Q: The target is Penicillin-binding protein-related factor A, from unclassified Caudoviricetes.

Target sequence (residues without a prefix): MNTSSQKMAKSRRLTLMNVGKIFEQKFKESIPKDVAVIRLHDSASGFGQDSRSTRFSMKSPFDFILFKTPCMYCLELKSTDKKSFSFECEKPTKENLTKREIHWHQIQALTEYNKYCNCICGFVLDFRNDGTYFLSIKDFNKFKEESTKVSINIQDCIAYGAVQIDKKLKKKYYSYDVAKLLDKIGSDEIGKKNRI

Starting antibody Fv (heavy chain H:, light chain L:, each numbered sequentially): VH: EVKLDETGGGLVQPGRPMKLSCVASGFKFEYYYMNWVRQSPEKGLEWVAQIRFAFENYETYYSDSVKGRFTISRDDSKSSVYLQMNNLRVEDMGIYYCTGQLNARVYWGQGTSVTVSS VL: DVVMTQTPLSLPVSLGDQASISCRSSQSLVHSGGNNLLRWYLQKPGQSPKVLIYKASKRQSGVPDRFSGSGSGTDFTLKISRVEAEDLGVYFCSQDLSLPYTFGGGTKLEIK

Modelled complex:
Amino acid sequence: MNTSSQKMAKSRRLTLMNVGKIFEQKFKESIPKDVAVIRLHDSASGFGQDSRSTRFSMKSPFDFILFKTPCMYCLELKSTDKKSFSFECEKPTKENLTKREIHWHQIQALTEYNKYCNCICGFVLDFRNDGTYFLSIKDFNKFKEESTKVSINIQDCIAYGAVQIDKKLKKKYYSYDVAKLLDKIGSDEIGKKNRI
Amino acid sequence: EVKLDETGGGLVQPGRPMKLSCVASGFKFEYYYMNWVRQSPEKGLEWVAQIRFAFENYETYYSDSVKGRFTISRDDSKSSVYLQMNNLRVEDMGIYYCTGQLNARVYWGQGTSVTVSS
Amino acid sequence: DVVMTQTPLSLPVSLGDQASISCRSSQSLVHSGGNNLLRWYLQKPGQSPKVLIYKASKRQSGVPDRFSGSGSGTDFTLKISRVEAEDLGVYFCSQDLSLPYTFGGGTKLEIK
């Protein structure tokens, strides 16, 4: 017979499992219907699941491409129960195989796509009950350049210009005000261009 | 534009107290470490004290030469940092700069002069 | 405490000369992430120090490209490829790897 403490321990353990995928799913469900959405996945190079598969070599650049005129949004989503996200400062090598939460290839891809006009690239960083933030790749790279750490916390995000994403707890899981987010960061980007 | 304006310096006799103030503008003060750095002809530039921000519990650090005599504090609502200097000695004389630090980013004030003489 | 030693103490130059200033630390300034936590400052007469170089080799925004920093570990160099009148003053190196932060004794760049 499960006690109240035992049921809470099980629920907490199951919640920690798959929380990252749940975050991505709930964020995607929160995207307005008038926003075009492309979800990117790692490429599978093997065809025929019942045979010896060819090894994968293609990693997705980031999680989502959103389009709401006139802007395209390239987003990588991360969720943690820790106080910070670790990140890779340089391309991984045999000598530096330490896994980090924010991967070098994601940083590079977001940086590259950010060069396109009206393309807004960055991270959606979910600190769960402590808040959810959008940090542009420009601001992330400025933090990375100026910092001595290989991790980023909430105050780092805010200090470097992160936008907090409004959210509401709906029964068990959050919904996110993605519409308000896109309007704010889209308007900020268009405003910067008009000043030039 | 970033500004750090130090005030409160002047002439003081050995053994007496003095309080320096620094008012900041043009940056997100509450996310910066704040320091005092002093400069004298004899010792050059010397770091004096640091106060961290709210998320690091406003922790304070002092150089050994001032520990127990000086107290650094801040008021985020006024974007201000302070240095209470007690039992001043002649070797404490110099120009006192307020600095703001966020990672590699460092801002300096113009300094306020402290003269310790009988 | 990390001791910072600068040489030379005085560096007389003519305008247009190359200048080179050395800074040595008593301990390695390499942070665990591979960065060298050394800054170069210029202090002009009557002014506070201004950052020129951070992380040993990175120019602060607005600093001309005639300034360059190099070195690693304990040995660091600031070079000015073509000295201009606005470059005259006292140069300091500093470390911010560990408290207490410490500064070099300064190098006065002055006209011959």

A: Every structure and binding outcome here is predicted, and none is measured.

Q: The first mutant combines H:Y31->F, H:A104->F and L:K55->S. H:Y31 rests on Q155, I158 and A159, H:A104 pairs backbones with E146, and L:K55 hydrogen-bonds to the backbone of E145 and S147. What happens?

A: Predicted affinity decreases sharply, with no reliable pose, so the start remains the baseline. Phenylalanine may crowd the backbone pairing, or serine may be too short to replace lysine.

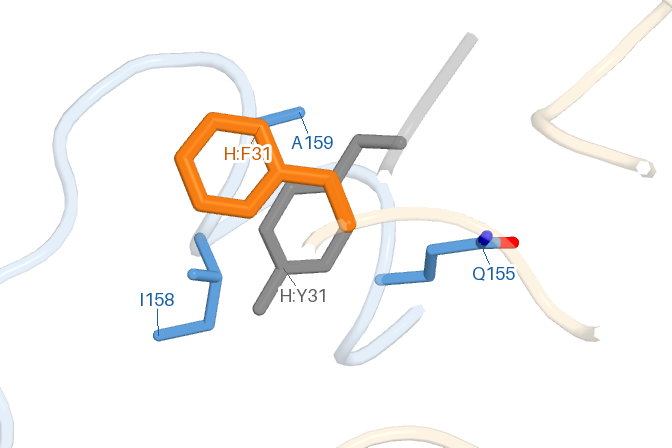
H:Y31->F beside Q155, I158 and A159, with the old side chain gray, the new orange and target residues blue. Throughout, dashed lines are the polar contacts of just the one model drawn; the description keeps to bonds found in a majority of the models.

Q: What about H:N103->R with L:K55->Y? H:N103, in CDR-H3, touches S147 and hydrogen-bonds to Y160, while L:K55 holds the target's backbone.

A: Again predicted affinity decreases steeply, and the placement is uncertain. Both mutants so far remove L:K55, hinting that its hydrogen bonds matter.

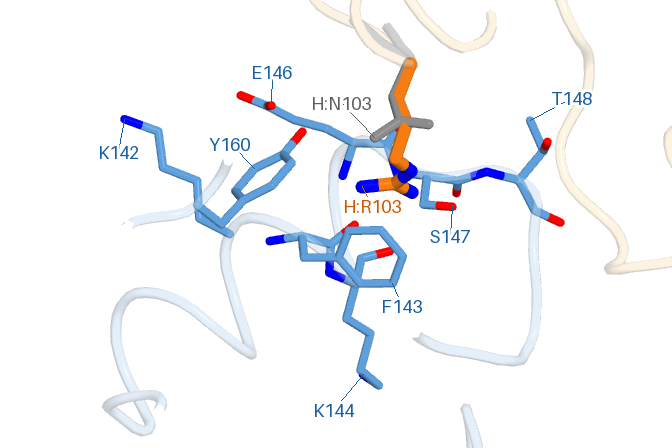
H:N103->R overlaid on the baseline pose, near E146, S147 and Y160.

Q: And H:K28->H with H:N103->V? H:K28 only grazes I158 and G161; H:N103 meets S147 and Y160.

A: There is a large decrease in predicted affinity, without a trustworthy pose. Valine's side chain cannot hydrogen-bond, which may contribute.

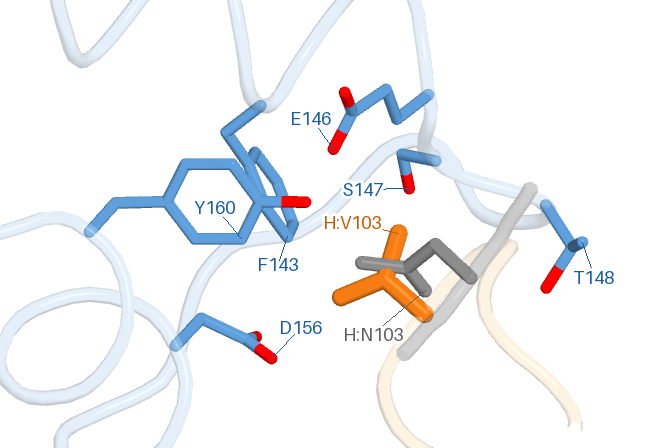
H:N103->V near F143, S147 and Y160.

Q: Next come H:K28->L, H:Y31->L and L:Y54->K. The heavy residues both meet I158, H:Y31 also covers Q155 and A159, and framework residue L:Y54 hydrogen-bonds to E145.

A: Predicted affinity increases, making this the baseline. H:L28 settles against I158, H:L31 keeps I158 and A159, and L:K54 forms salt bridges with E145 and E146, despite nearby K142. Hydrophobic packing and charge pairing could both help, although H:N103 loses its bond to Y160.

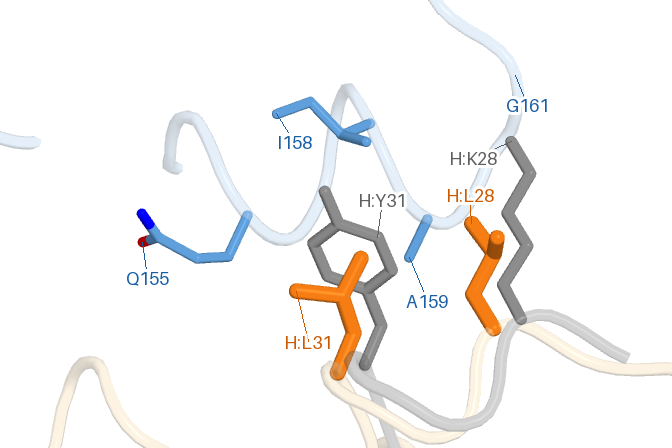
H:Y31->L and H:K28->L beside Q155, I158 and A159.

Q: How do L:G33->S and L:N35->D fare? In CDR-L1, the glycine brushes V150 and the asparagine skims S147, T148 and K149.

A: They decrease predicted affinity, and neither is kept. L:S33 reaches T148, L:D35 stays peripheral, and H:N103 regains its Y160 bond, so the contacts don't explain the loss.

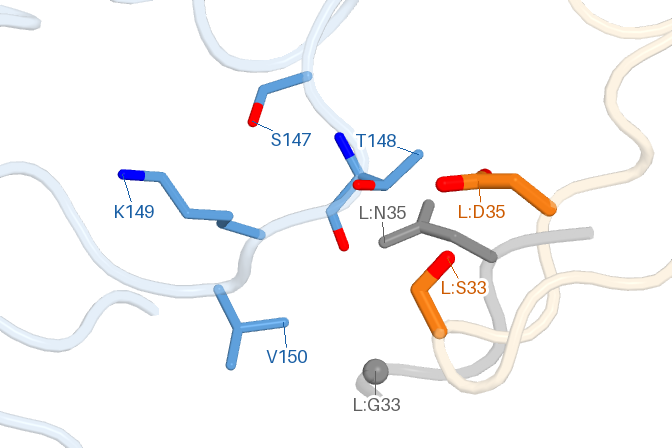
L:N35->D and L:G33->S along S147, T148, K149 and V150.

Q: Suppose H:N103->Y accompanies L:N35->D. H:N103 currently lies against S147, and L:N35 just reaches the same loop.

A: Predicted affinity decreases greatly, and the baseline stands. With no dependable pose, the cause is unclear.

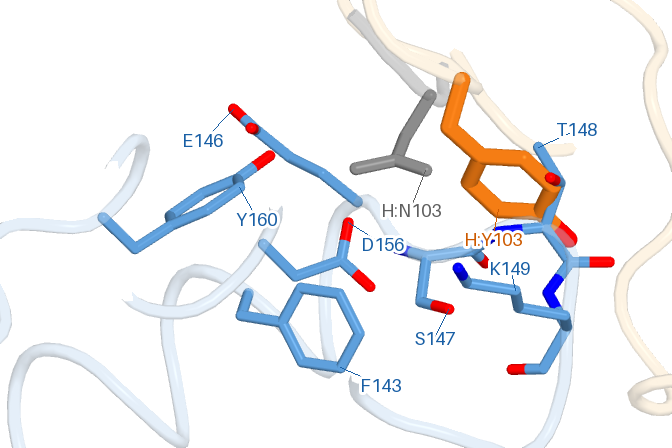
H:N103->Y overlaid on the baseline pose, near F143, D156 and Y160.

Q: What if H:N103->Y comes with L:K54->Y instead? That replaces the asparagine on S147 and the lysine bridging to E145 and E146.

A: Predicted affinity increases, and both swaps enter the baseline. H:Y103 nestles among F143, S147, K149, D156 and Y160, hydrogen-bonding to K149 and D156. The restored L:Y54 bonds to E145 again. Tyrosine seems to suit the site around H:Y103, offering a ring for the aromatics and a hydroxyl for the charged residues. The previous mutant had it too, so its value apparently depends on the accompanying residues.

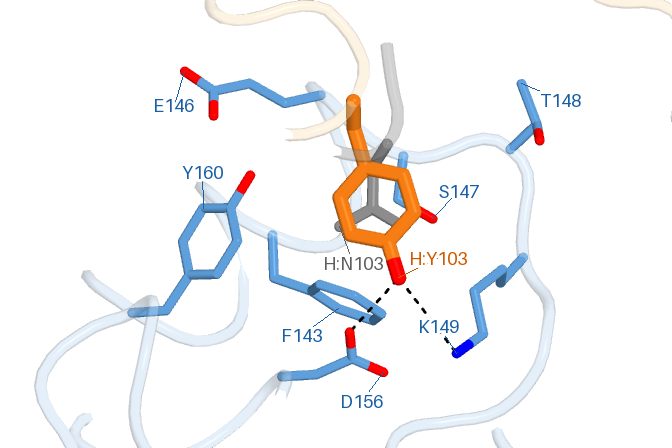
H:N103->Y among F143, S147, K149, D156 and Y160.

Q: Now take H:F55->M and H:Y103->L. H:F55, in CDR-H2, leans on Q155, and H:Y103 occupies the site between F143, D156 and Y160.

A: A steep decrease in predicted affinity follows, with no well-defined pose. Leucine lacks tyrosine's ring and hydroxyl, a plausible cause, though methionine may share the blame.

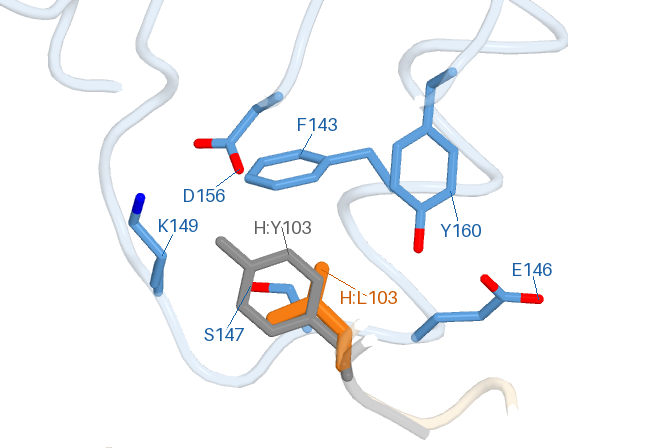
H:Y103->L overlaid on the baseline pose, near F143, D156 and Y160.

Q: How about H:Y103->N, L:N35->K and L:L37->H? The tyrosine bonds to K149 and D156, L:N35 now rests on T148, and L:L37 scarcely reaches that threonine.

A: Predicted affinity decreases heavily. Both new light residues contact T148, but H:N103 reaches only E146 and S147. H:L102 also leaves A159 and Y160, and H:L28 leaves I158, suggesting that the heavy chain's hydrophobic hold loosens.

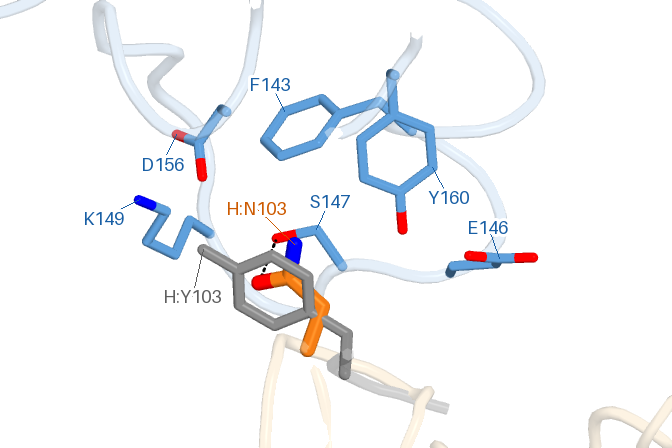
H:Y103->N near E146, S147, D156 and Y160.

Q: And H:Y103->N with L:G33->N and L:Q60->H? Unlike the tyrosine in its aromatic site, neither light residue has a lasting target contact.

A: Here too predicted affinity decreases sharply. L:N33 bonds to the T148 backbone and H:N103 to Y160, while L:H60 stays clear. H:L102 again loses A159 and Y160. Removing tyrosine is the swap shared with the previous mutant, so it is the likeliest cause.

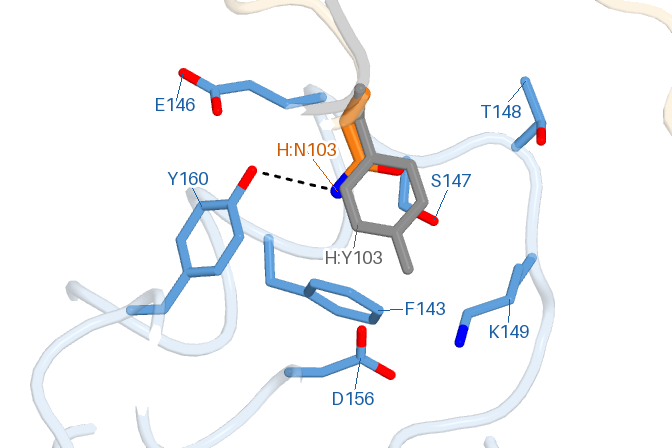
H:Y103->N near F143, S147 and Y160.

Q: Consider H:L28->R, H:Y103->L and H:A104->I. These replace the leucine on I158, the tyrosine bonded to K149 and D156, and the alanine paired with E146.

A: The decrease in predicted affinity is large, leaving the baseline unchanged. H:I104 preserves the backbone pairing, but H:R28 hardly meets I158. H:L103 contacts F143 and Y160 yet misses K149 and D156, so hydrophobic bulk alone probably cannot replace tyrosine.

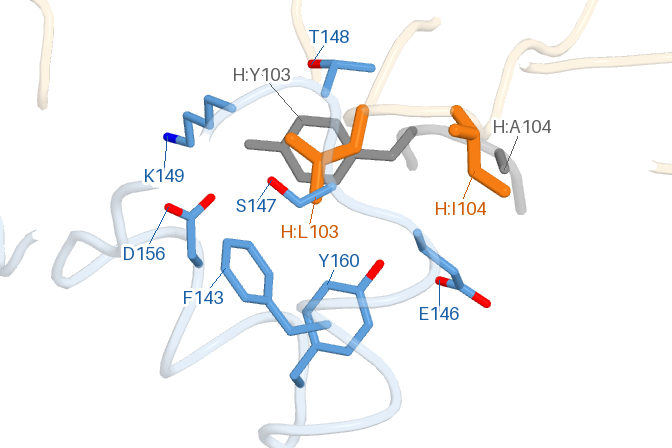
H:Y103->L and H:A104->I near F143, E146 and Y160.

Q: What do H:L31->Y and L:G33->S do? The leucine sits on I158 and A159, and the glycine has no stable partner.

A: They increase predicted affinity and are carried into the baseline. H:Y31 recovers Q155 while keeping I158 and A159, and L:S33 rests against T148. Broader coverage may explain the gain, but serine also appeared in a losing mutant, and neither swap is isolated.

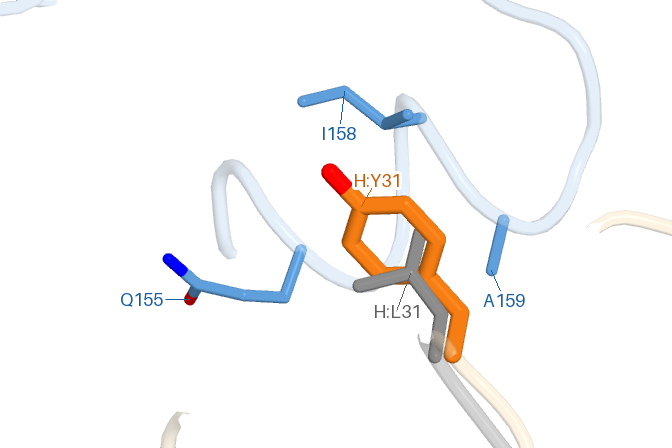
H:L31->Y beside Q155, I158 and A159.

Q: What of H:E30->P with L:N35->D? H:E30 makes no consistent contact, while L:N35 lies against T148.

A: Predicted affinity is about the same, so the baseline stays. Proline remains off the target, and aspartate keeps the T148 contact, perhaps because it resembles asparagine in shape.

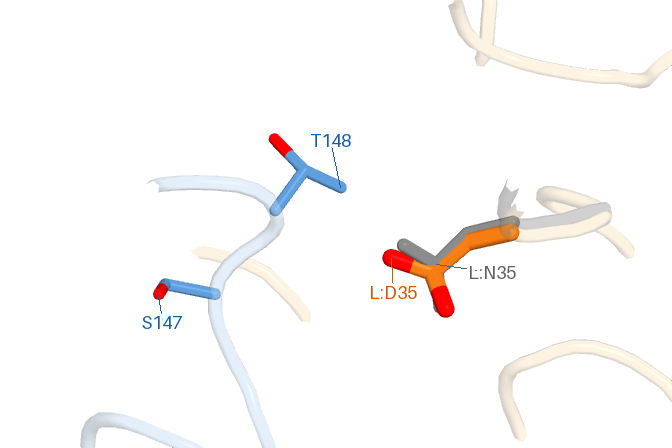
L:N35->D beside S147 and T148.

Q: Then there are H:L102->I and L:S33->T. H:L102 covers A159 and Y160, and L:S33 touches T148.

A: Predicted affinity decreases, and both swaps are dropped. H:I102 keeps Y160 but loses A159, while L:T33 only brushes T148. Both new side chains branch next to the backbone, which may fit these surfaces less well.

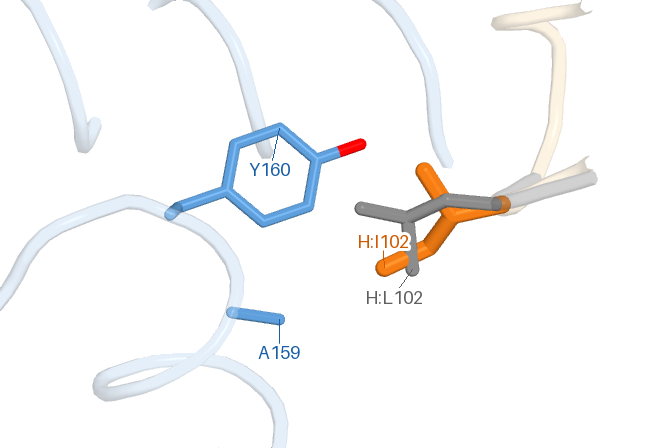
H:L102->I beside A159 and Y160.

Q: And H:F55->Q with L:N35->D, whose current residues contact Q155 and T148 respectively?

A: Predicted affinity holds roughly steady, and the baseline is retained. Both contacts survive and H:F53 joins in on Q155, suggesting that this polar residue doesn't require a ring from H:F55.

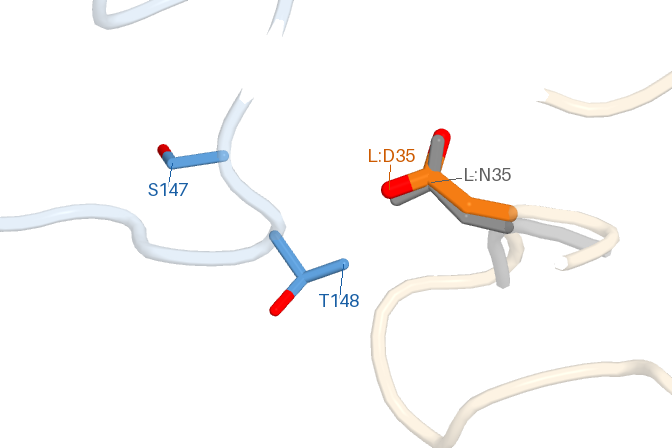
L:N35->D next to S147 and T148.

Q: Which design comes out best?

A: The baseline reached with H:L31->Y and L:G33->S. Its net swaps from the start are H:K28->L, H:N103->Y and L:G33->S, its modelled interface is confident, and its predicted affinity is far higher.

Final sequence: VH: EVKLDETGGGLVQPGRPMKLSCVASGFLFEYYYMNWVRQSPEKGLEWVAQIRFAFENYETYYSDSVKGRFTISRDDSKSSVYLQMNNLRVEDMGIYYCTGQLYARVYWGQGTSVTVSS VL: DVVMTQTPLSLPVSLGDQASISCRSSQSLVHSSGNNLLRWYLQKPGQSPKVLIYKASKRQSGVPDRFSGSGSGTDFTLKISRVEAEDLGVYFCSQDLSLPYTFGGGTKLEIK

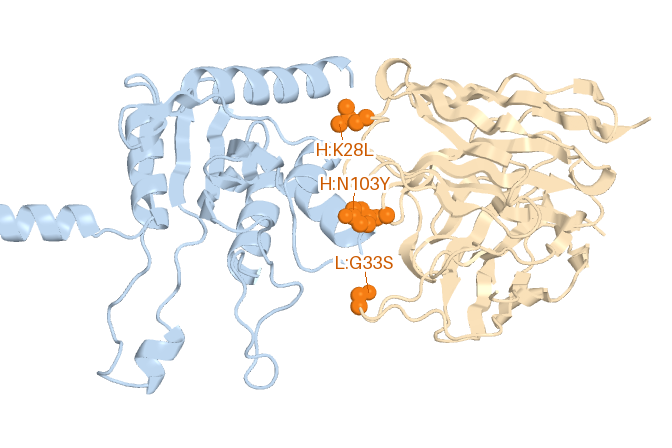
The final complex, with the target pale blue, the binder pale orange and side chains that differ from the start as orange spheres.

Q: What does this target want from a binder?

A: The predictions favor H:Y103, its ring against F143 and Y160 and its hydroxyl bonded to D156, in the company of L:Y54 and L:N35. Along the helix bearing Q155, I158 and A159, they favor the hydrophobic surfaces of H:L28, H:Y31 and H:L102.

The acidic E145 and E146 are met by polar and positive partners: L:Y54 hydrogen-bonds to E145, L:K58 lies against it, and H:R105 forms a salt bridge with E146. H:A104 and L:K55 hydrogen-bond to the target's backbone in this stretch. At T148, L:H31 is joined by the small polar L:S33 and L:N35, while H:E30 and H:F55 appear more tolerant of change.

The predictions argue against trading H:Y103 for leucine or asparagine, removing L:K55, or combining H:L102->I with L:S33->T. Since every swap comes with others, these preferences remain inferences.